The target was SWR1-complex protein 7 (SWC7) from Kluyveromyces lactis: MSTQNDSIALLLLQITLYHQQELAHADSSLSLDELLVEPIVDNTVVEKFTSHSMVQIYAPELAPLNIRSIKGLISDLFTNTNIQEPKNLITLANHYYSERLNYLQEEKIPELIQQMKDEYRKLAE

The starting binder was an antibody Fv: VH: EVQLVESGGGLVQPGGSLRLSCAASGFTFSSYSMNWVRQAPGKGLEWVSYISSDSDYIYYADSVKGRFTISRDNAKNSLSLQMNSLRDEDTAVYYCARESTSVTGWFHTYYGMDVWGQGTTVTVSS VL: DIQMTQSPSSVSASVGDRVTITCRASQGIRSWLAWYQQKPGKAPKFLIYKASSLQSGVPSRFSGSGSGTDFTLTISSLQPEDFATYYCQQANRYPYTFGGGTKVEIK

Backbone model:
Amino acid sequence: MSTQNDSIALLLLQITLYHQQELAHADSSLSLDELLVEPIVDNTVVEKFTSHSMVQIYAPELAPLNIRSIKGLISDLFTNTNIQEPKNLITLANHYYSERLNYLQEEKIPELIQQMKDEYRKLAE
Amino acid sequence: EVQLVESGGGLVQPGGSLRLSCAASGFTFSSYSMNWVRQAPGKGLEWVSYISSDSDYIYYADSVKGRFTISRDNAKNSLSLQMNSLRDEDTAVYYCARESTSVTGWFHTYYGMDVWGQGTTVTVSS
Amino acid sequence: DIQMTQSPSSVSASVGDRVTITCRASQGIRSWLAWYQQKPGKAPKFLIYKASSLQSGVPSRFSGSGSGTDFTLTISSLQPEDFATYYCQQANRYPYTFGGGTKVEIK
């Protein structure tokens, strides 16, 4: 449950961050450093997020959200994510990535190792 | 083996239209941004257009804006360039080229174009 | 747009010579510069990315250096297969732009 929410948050942050890089790469009047703190969220971000297979499969209630609601989700990530670093798209993305890695290391990988051991035991019988 | 093969070049009169195609094989086409680059006879390389892997980011050289349209079909592993209102100065060999990028942290670094096709020749002759 | 100026436009050299080609950007492009080799009738070949990183399969006699606005491609000991035209290209922002090319010819 929480790992799916972290993965969906990370997805939205990745899509939003990549969008800022492309905008700044194409328009010299835009500062990437400023966009990382106050990102431009337009229909490209909305379409990429709501149509993404992770959203369609694991968070289908988000698929019909409009631009106002997606902006709200991003604003909530800035407001509600508790981190020590100054908040921007990078530090937020690092946070959710670290939470997912911690889950894999502490829970999922040990579970898979045990499943492999059980499978080898069955084959040795 | 990674391969790009252009087609659709030919002779066309000024004001005419032509559609170029590029067939990709040997790699996951839908994961790569693509470019068109042209080279006029005896001249250097000129970037023409760019399209992102998902078609959400499309850019053109000023010399072709409003006349050329880049597109891709990821299901068919194909890249296209629709060329309208052709001019004498559009005469060139047209290459499709794969963008090479890397991600460091969360940033894309654009390396250049690591795989090129053999080119297809467009001649605009009055 | 970022203009890329290559010099020289051509160089005559012998096998074994050290050849240096320069490329200058009209504004800073960090290290986002690529080098290509092109032989007559062929597509360009990707040599160097990020100003100094060799693409896989490129001989170690090729090296690149520079950052910001001034960049150099060096061939430490020219071989017969190195006679070609060389292009730099900035990848810092759209539109991508190439230098005018440097033709390396046999003396």
């Amino acid at each position: 449950m929480s790992t799916q929410n972290d993965s969906i948050a990370l997805l939205l942050l990745q899509i939003t961050l990549y969008h800022q890089q492309e905008l700044a790469h194409a328009d010299s009047s835009l500062s990437l450093d400023e966009l990382l703190v106050e990102p431009i969220v337009d229909n490209t971000v909305v379409e990429k997020f709501t149509s993404h297979s992770m959203v369609q499969i694991y968070a289908p209630e988000l698929a019909p959200l409009n631009i106002r609601s997606i902006k709200g989700l991003i604003s909530d990530l800035f407001t509600n994510t508790n981190i020590q670093e100054p908040k921007n798209l990078i530090t937020l993305a690092n946070h959710y990535y670290s939470e997912r890695l911690n889950y894999l290391q502490e829970e999922k990988i040990p579970e898979l190792i045990q499943q492999m051991k059980d499978e080898y035991r069955k084959l040795a019988e | 083996e990674v391969q790009l093969v252009e087609s659709g070049g030919g002779l066309v009169q000024p004001g005419g239209s032509l559609r170029l195609s590029c067939a990709a094989s040997g790699f996951t086409f839908s994961s790569y941004s693509m470019n068109w680059v042209r080279q006029a006879p005896g001249k250097g390389l000129e970037w023409v257009s760019y399209i992102s892997s998902d078609s959400d980011y499309i850019y053109y050289a000023d010399s072709v804006k409003g006349r050329f349209t880049i597109s891709r079909d990821n299901a068919k592993n194909s890249l296209s360039l629709q060329m309208n209102s052709l001019r004498d100065e559009d005469t060139a060999v047209y290459y499709c080229a794969r963008e090479s990028t890397s991600v460091t942290g969360w940033f894309h670094t654009y390396y250049g174009m690591d795989v090129w096709g053999q080119g297809t020749t467009v001649t605009v002759s009055s | 747009d970022i203009q890329m100026t290559q010099s020289p436009s051509s160089v005559s050299a012998s096998v074994g010579d050290r050849v240096t080609i320069t490329c200058r950007a009209s504004q800073g492009i960090r290290s986002w510069l690529a080098w290509y080799q092109q032989k007559p009738g062929k597509a360009p070949k990707f040599l160097i990315y990020k100003a100094s990183s060799l693409q896989s399969g490129v001989p170690s006699r090729f090296s690149g250096s520079g950052s910001g606005t001034d960049f150099t491609l060096t061939i430490s000991s020219l071989q017969p297969e190195d006679f070609a035209t060389y292009y730099c290209q900035q990848a810092n922002r759209y539109p991508y732009t190439f230098g005018g090319g440097t033709k390396v010819e046999i003396k």

H: and L: mark the binder's heavy and light chains, each numbered sequentially; unprefixed residues are the target's. All structures and binding outcomes were model predictions, which experiments might contradict.

The site was largely helical. From CDR-H3, H:Trp106 and H:Phe107 covered a mostly nonpolar patch around Leu17 and Ile90. CDR-H2 lay against Tyr18, His19 and Thr44 and formed salt bridges with Lys48, while CDR-L3 and H:Tyr110 met Glu22 and His25. Each round mutated the incumbent, the best design so far.

## Round 1

Where H:Phe107 to Leu, L:Arg30 to Tyr and L:Ser31 to Arg were made, predicted affinity probably slipped. The phenyl ring had touched Leu17, Gln21, Leu32 and Ile90; the smaller leucine kept only Gln21, and the binder shifted on the target. Neither CDR-L1 position made lasting contact before or after. The loss could not be assigned to one mutation, and the starting design remained the incumbent.

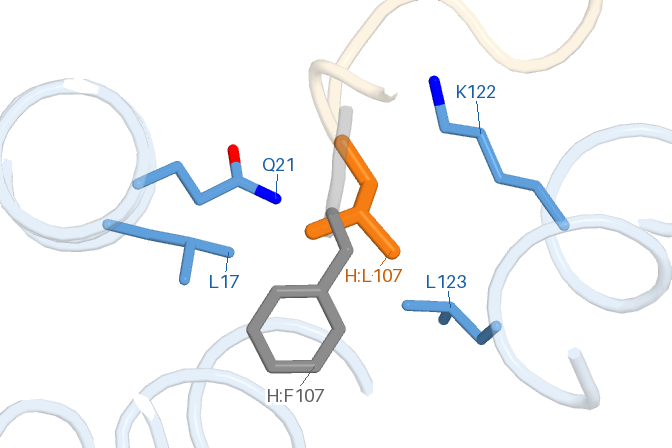
H:Phe107 to Leu, with the old binder overlaid on the new pose, the old side chain gray, the new orange, and target Leu17, Gln21, Lys122 and Leu123 blue. These views use one predicted model apiece and draw its polar contacts as dashes; the description keeps to bonds found in a majority of the models.

## Round 2

Versus the incumbent, the variant with H:Ser100 to Thr, H:Ser102 to Tyr and H:Phe107 to Leu was predicted to be the stronger binder. This time leucine reached the hydrophobic Ile90 as well as Gln21, though it still covered less than phenylalanine. The other two positions stayed off the interface, leaving the gain unexplained. All three mutations were carried forward.

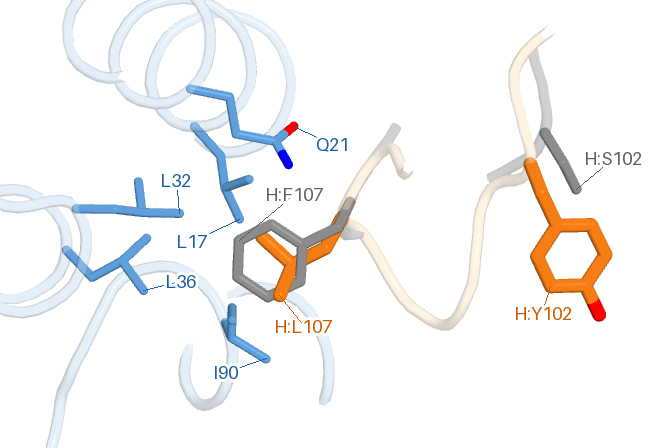
H:Phe107 to Leu and H:Ser102 to Tyr, with target Leu17, Gln21, Leu32 and Ile90.

## Round 3

With H:Ser33 to Asn, H:Thr100 to Ser, H:Tyr102 to Lys and H:Thr109 to Glu, computed affinity was higher than the incumbent's. In CDR-H1, the longer asparagine just grazed Tyr18, while the three CDR-H3 positions had no stable target partner before or after. Elsewhere, L:Tyr96 gained a hydrogen bond to His25 and H:Trp106 left Leu17. The benefit may have come indirectly, from how the loops settled. This variant became the incumbent.

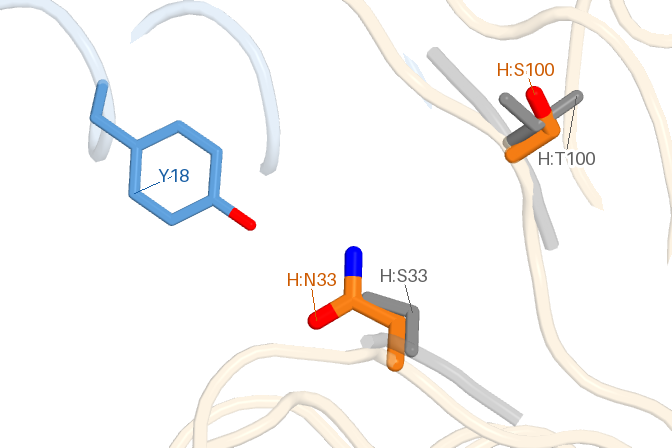
H:Ser33 to Asn and H:Thr100 to Ser, with target Tyr18.

## Round 4

The variant carrying H:Lys102 to Ser and L:Asn92 to Tyr showed essentially unchanged binding in the model. Neither residue at H:102 engaged the target. In CDR-L3, L:92 hydrogen-bonded to His25 through its backbone, which tyrosine could supply just as asparagine had. The incumbent stayed.

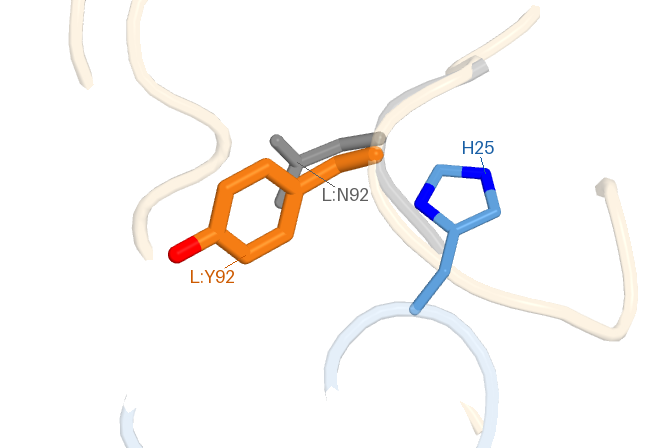
L:Asn92 to Tyr, with target His25.

## Round 5

Once H:Lys102 to Ser, H:His108 to Gln and H:Tyr110 to Trp were introduced, the predicted interaction persisted at similar strength. H:102 remained out of contact, and glutamine kept histidine's packing against Tyr18 and backbone hydrogen bond to Gln21. Tryptophan, lacking tyrosine's hydroxyl, lost the hydrogen bond to Glu22 but spread its larger ring across Gln21, Glu22 and His25. H:Tyr50 bonded to Glu22 instead, perhaps evening the trade. Nothing was kept.

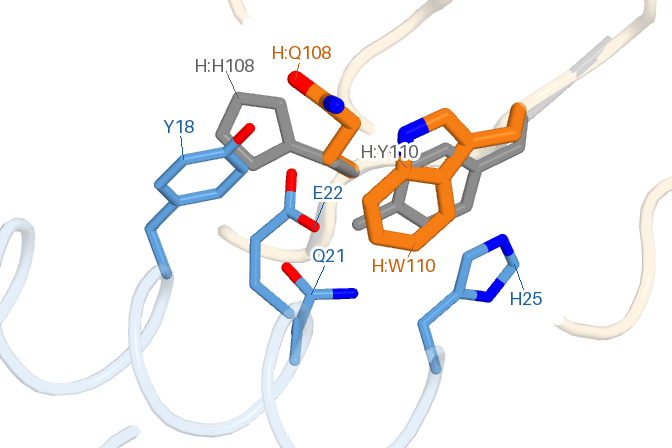
H:Tyr110 to Trp and H:His108 to Gln, with target Tyr18, Gln21, Glu22 and His25.

## Round 6

When H:Ser55 to Lys, H:Gly112 to Ala and L:Asn92 to Tyr were introduced, predicted binding declined sharply. Neither heavy-chain position held the target before or after, and L:Tyr92 kept the backbone bond to His25, as in round 4. However, H:Tyr110 lost its hydrogen bond to Glu22. Glycine permits backbone shapes that alanine resists, so CDR-H3 may have been distorted, although that mutation was not tested alone. The variant was discarded.

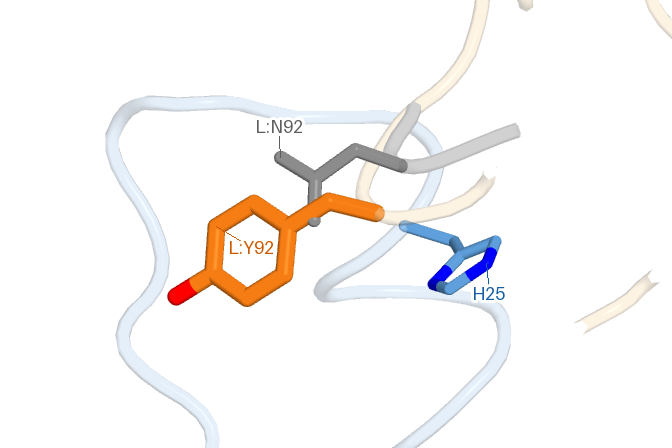
L:Asn92 to Tyr, with target His25.

## Round 7

Where H:Tyr59 to His was made, modelled affinity was preserved. The CDR-H2 tyrosine had rested on Ala26, whereas the smaller histidine only brushed Ala26 and Glu22. New packing of H:Trp106 against Leu17 and H:His108 against Gln21 may have compensated. The incumbent kept its tyrosine.

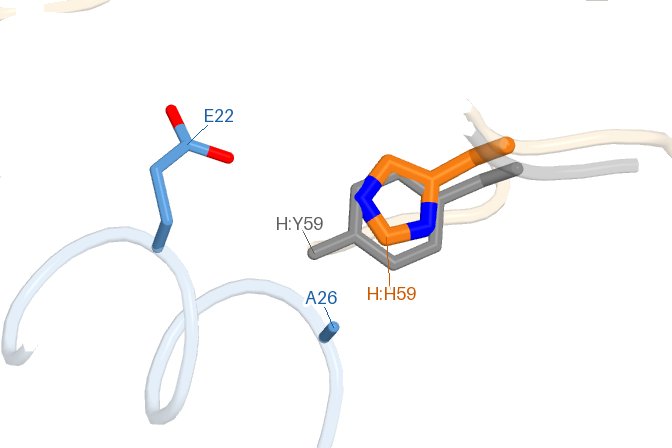
H:Tyr59 to His, with target Glu22 and Ala26.

## Round 8

Versus the incumbent, the variant with H:Tyr110 to Trp and L:Ala91 to Ser was expected to bind about equally well. Tryptophan again spanned Gln21, Glu22 and His25, with H:Tyr50 taking over the Glu22 hydrogen bond. L:91 went from skimming His25 to bonding with it through the backbone. L:Trp32 also gained contact with His25 while L:Arg93 lost it, suggesting a rearrangement without net benefit. Neither mutation was retained.

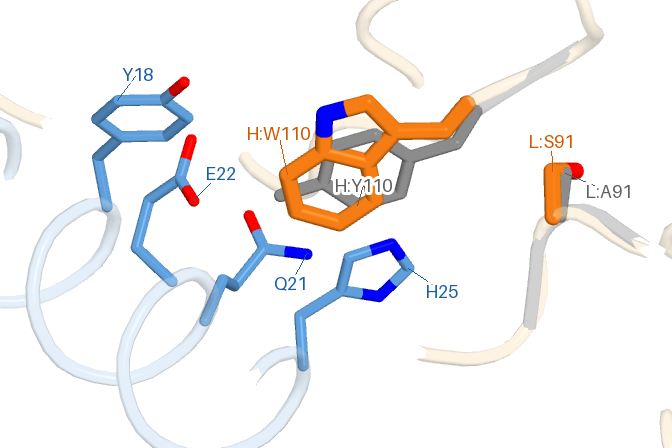
H:Tyr110 to Trp and L:Ala91 to Ser, with target Tyr18, Gln21, Glu22 and His25.

## Round 9

With H:Asp56 to Asn, H:Glu99 to Asp and H:Tyr110 to Trp, predicted affinity was slightly higher than the incumbent's. In CDR-H2, neutral asparagine stayed against Thr44 but gave up aspartate's packing and salt bridge with Lys48. H:99, in CDR-H3, made no lasting contact in either form. Tryptophan repeated its broader packing, again accompanied by H:Tyr50 on Glu22 and L:Trp32 on His25. Since earlier variants with this tryptophan had only tied, the small gain plausibly depended on its companions. All three mutations entered the incumbent.

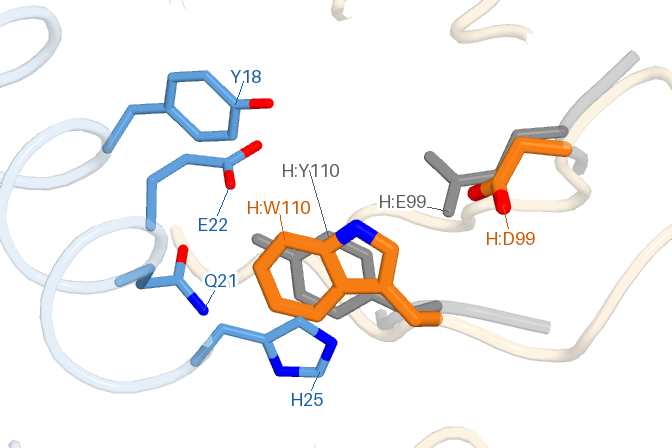
H:Tyr110 to Trp and H:Glu99 to Asp, with target Tyr18, Gln21, Glu22 and His25.

## Round 10

The H:His108 to Phe variant showed about the same computed binding. Phenylalanine preserved the Tyr18 packing and backbone bond to Gln21, as glutamine had, suggesting that neither required histidine. H:Trp106 gained a backbone bond to Gln21, but H:Tyr57 left Thr44, H:Leu107 left Gln21, and L:Ala91 lost a backbone bond it had been making to His25. Histidine was retained.

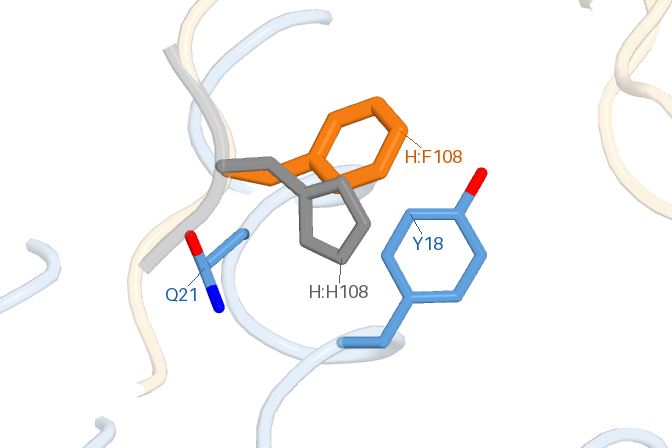
H:His108 to Phe, with target Tyr18 and Gln21.

## Round 11

Once H:Asn56 to Asp, H:Lys102 to Ser and H:Thr104 to Tyr were introduced, the modelled interaction remained about as strong. Aspartate exchanged Thr44 for a salt bridge with Lys48, while both CDR-H3 positions stayed off the interface. H:Trp110 lost its packing against Glu22 and L:Ala91 its bond to His25. The incumbent stood.

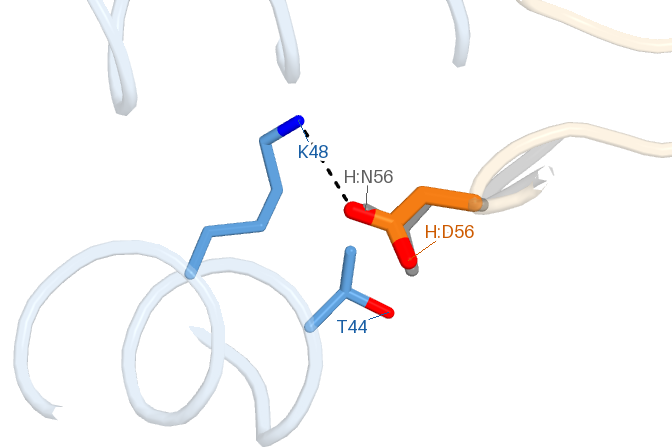
H:Asn56 to Asp, with target Thr44 and Lys48.

## Round 12

When H:Ser55 to Lys, H:Asn56 to Asp and H:Asp99 to Glu were introduced, predicted binding held steady. H:Asp56 again traded Thr44 for Lys48, and the other two positions still had no regular target partner. H:Tyr57 also left Thr44, and L:Trp32 and L:Ala91 released His25. Tolerance of H:Lys55 here added to the suspicion of H:Ala112 in round 6. No mutation was adopted.

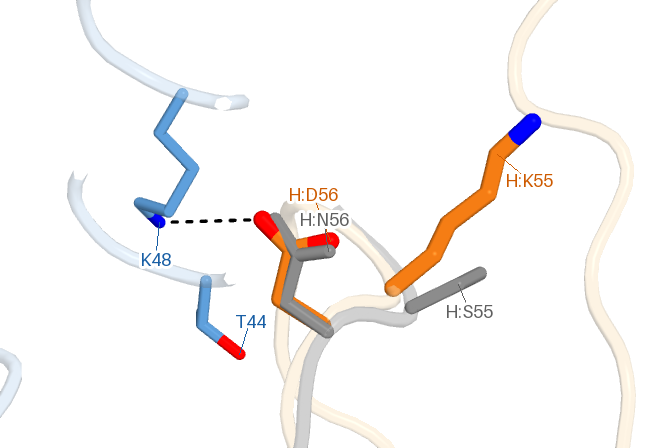
H:Asn56 to Asp and H:Ser55 to Lys, with target Thr44 and Lys48.

## Round 13

Where H:Asn56 to Asp and H:Lys102 to Ser were made, predicted affinity slipped slightly. The Lys48 salt bridge once more replaced Thr44 packing, with H:102 still out of contact. Charged groups must shed water to pair, which may explain why restoring this bridge brought no gain. The incumbent was kept.

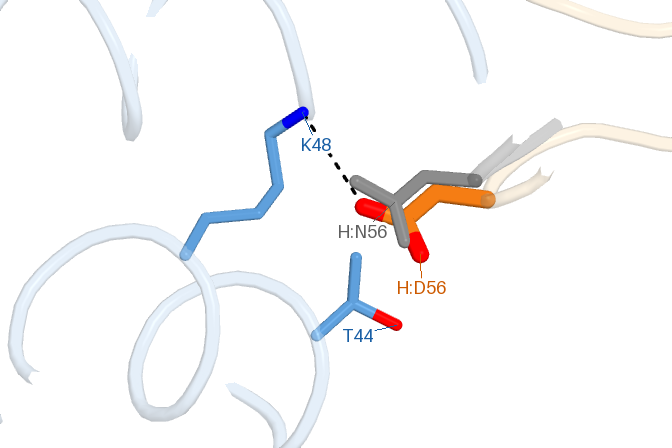
H:Asn56 to Asp, with target Thr44 and Lys48.

## Round 14

Versus the incumbent, the H:Lys102 to Ser variant was predicted to be about as good a binder. Neither side chain engaged the target, and lysine stayed. This pointed toward H:Asp56 as the source of the dip in round 13, though only weakly, since rounds 11 and 12 had tolerated it.

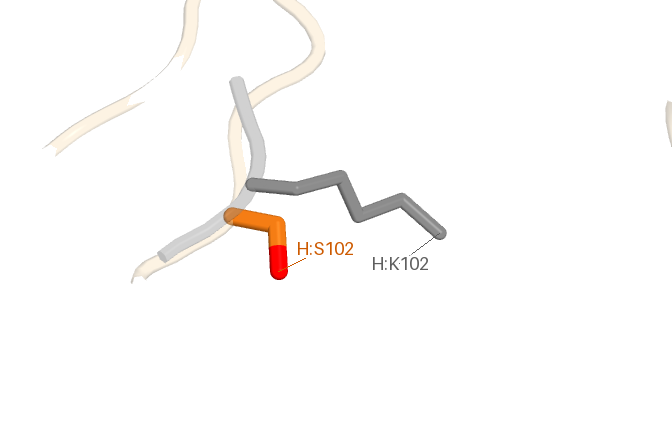
H:Lys102 to Ser, with no target residue near enough to draw.

## The final design

The best design came from round 9: VH: EVQLVESGGGLVQPGGSLRLSCAASGFTFSSYNMNWVRQAPGKGLEWVSYISSDSNYIYYADSVKGRFTISRDNAKNSLSLQMNSLRDEDTAVYYCARDSTKVTGWLHEWYGMDVWGQGTTVTVSS VL: DIQMTQSPSSVSASVGDRVTITCRASQGIRSWLAWYQQKPGKAPKFLIYKASSLQSGVPSRFSGSGSGTDFTLTISSLQPEDFATYYCQQANRYPYTFGGGTKVEIK

It was predicted to bind far better than the start, with a confidently modelled interface. It carried H:Ser33 to Asn, H:Asp56 to Asn, H:Glu99 to Asp, H:Ser102 to Lys, H:Phe107 to Leu, H:Thr109 to Glu and H:Tyr110 to Trp. Every gain came from grouped mutations, so none earned sole credit.

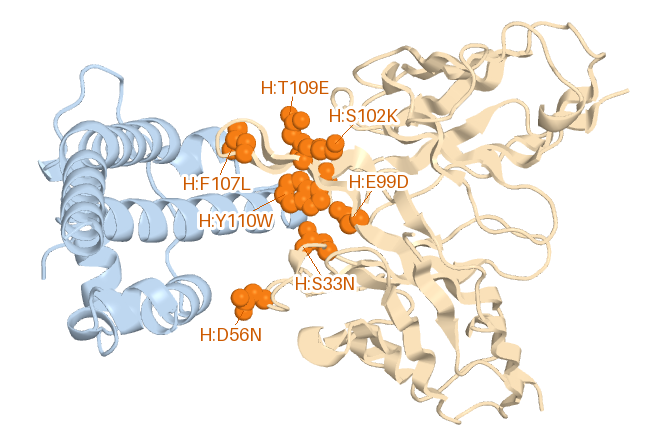
The final complex, with the target pale blue, the binder pale orange and side chains that differ from the start as orange spheres.

## What the target wanted

The predictions favored designs with hydrophobic side chains in CDR-H3: H:Trp106 against Leu10, Gln14, Ala93 and Tyr97, with a hydrogen bond to Asn94, and H:Leu107 against Leu17, Gln21 and Ile90. Around Glu22 and His25, they favored aromatics that could pack or hydrogen-bond, namely H:Tyr50, H:Trp110, L:Trp32, L:Tyr94 and L:Tyr96, supported by the CDR-L3 backbone. H:Tyr57 covered Tyr18 and His19, and the acidic H:Asp54 paired with Lys48. Many of these residues were never mutated, so their importance was inferred from contacts.

H:59, H:102, H:108 and L:92 tolerated some variation. The predictions gave no reason to offer Lys48 a second acid at H:56, and they argued most strongly, though indirectly, against replacing H:Gly112 or losing a hydrogen bond to Glu22 without a substitute.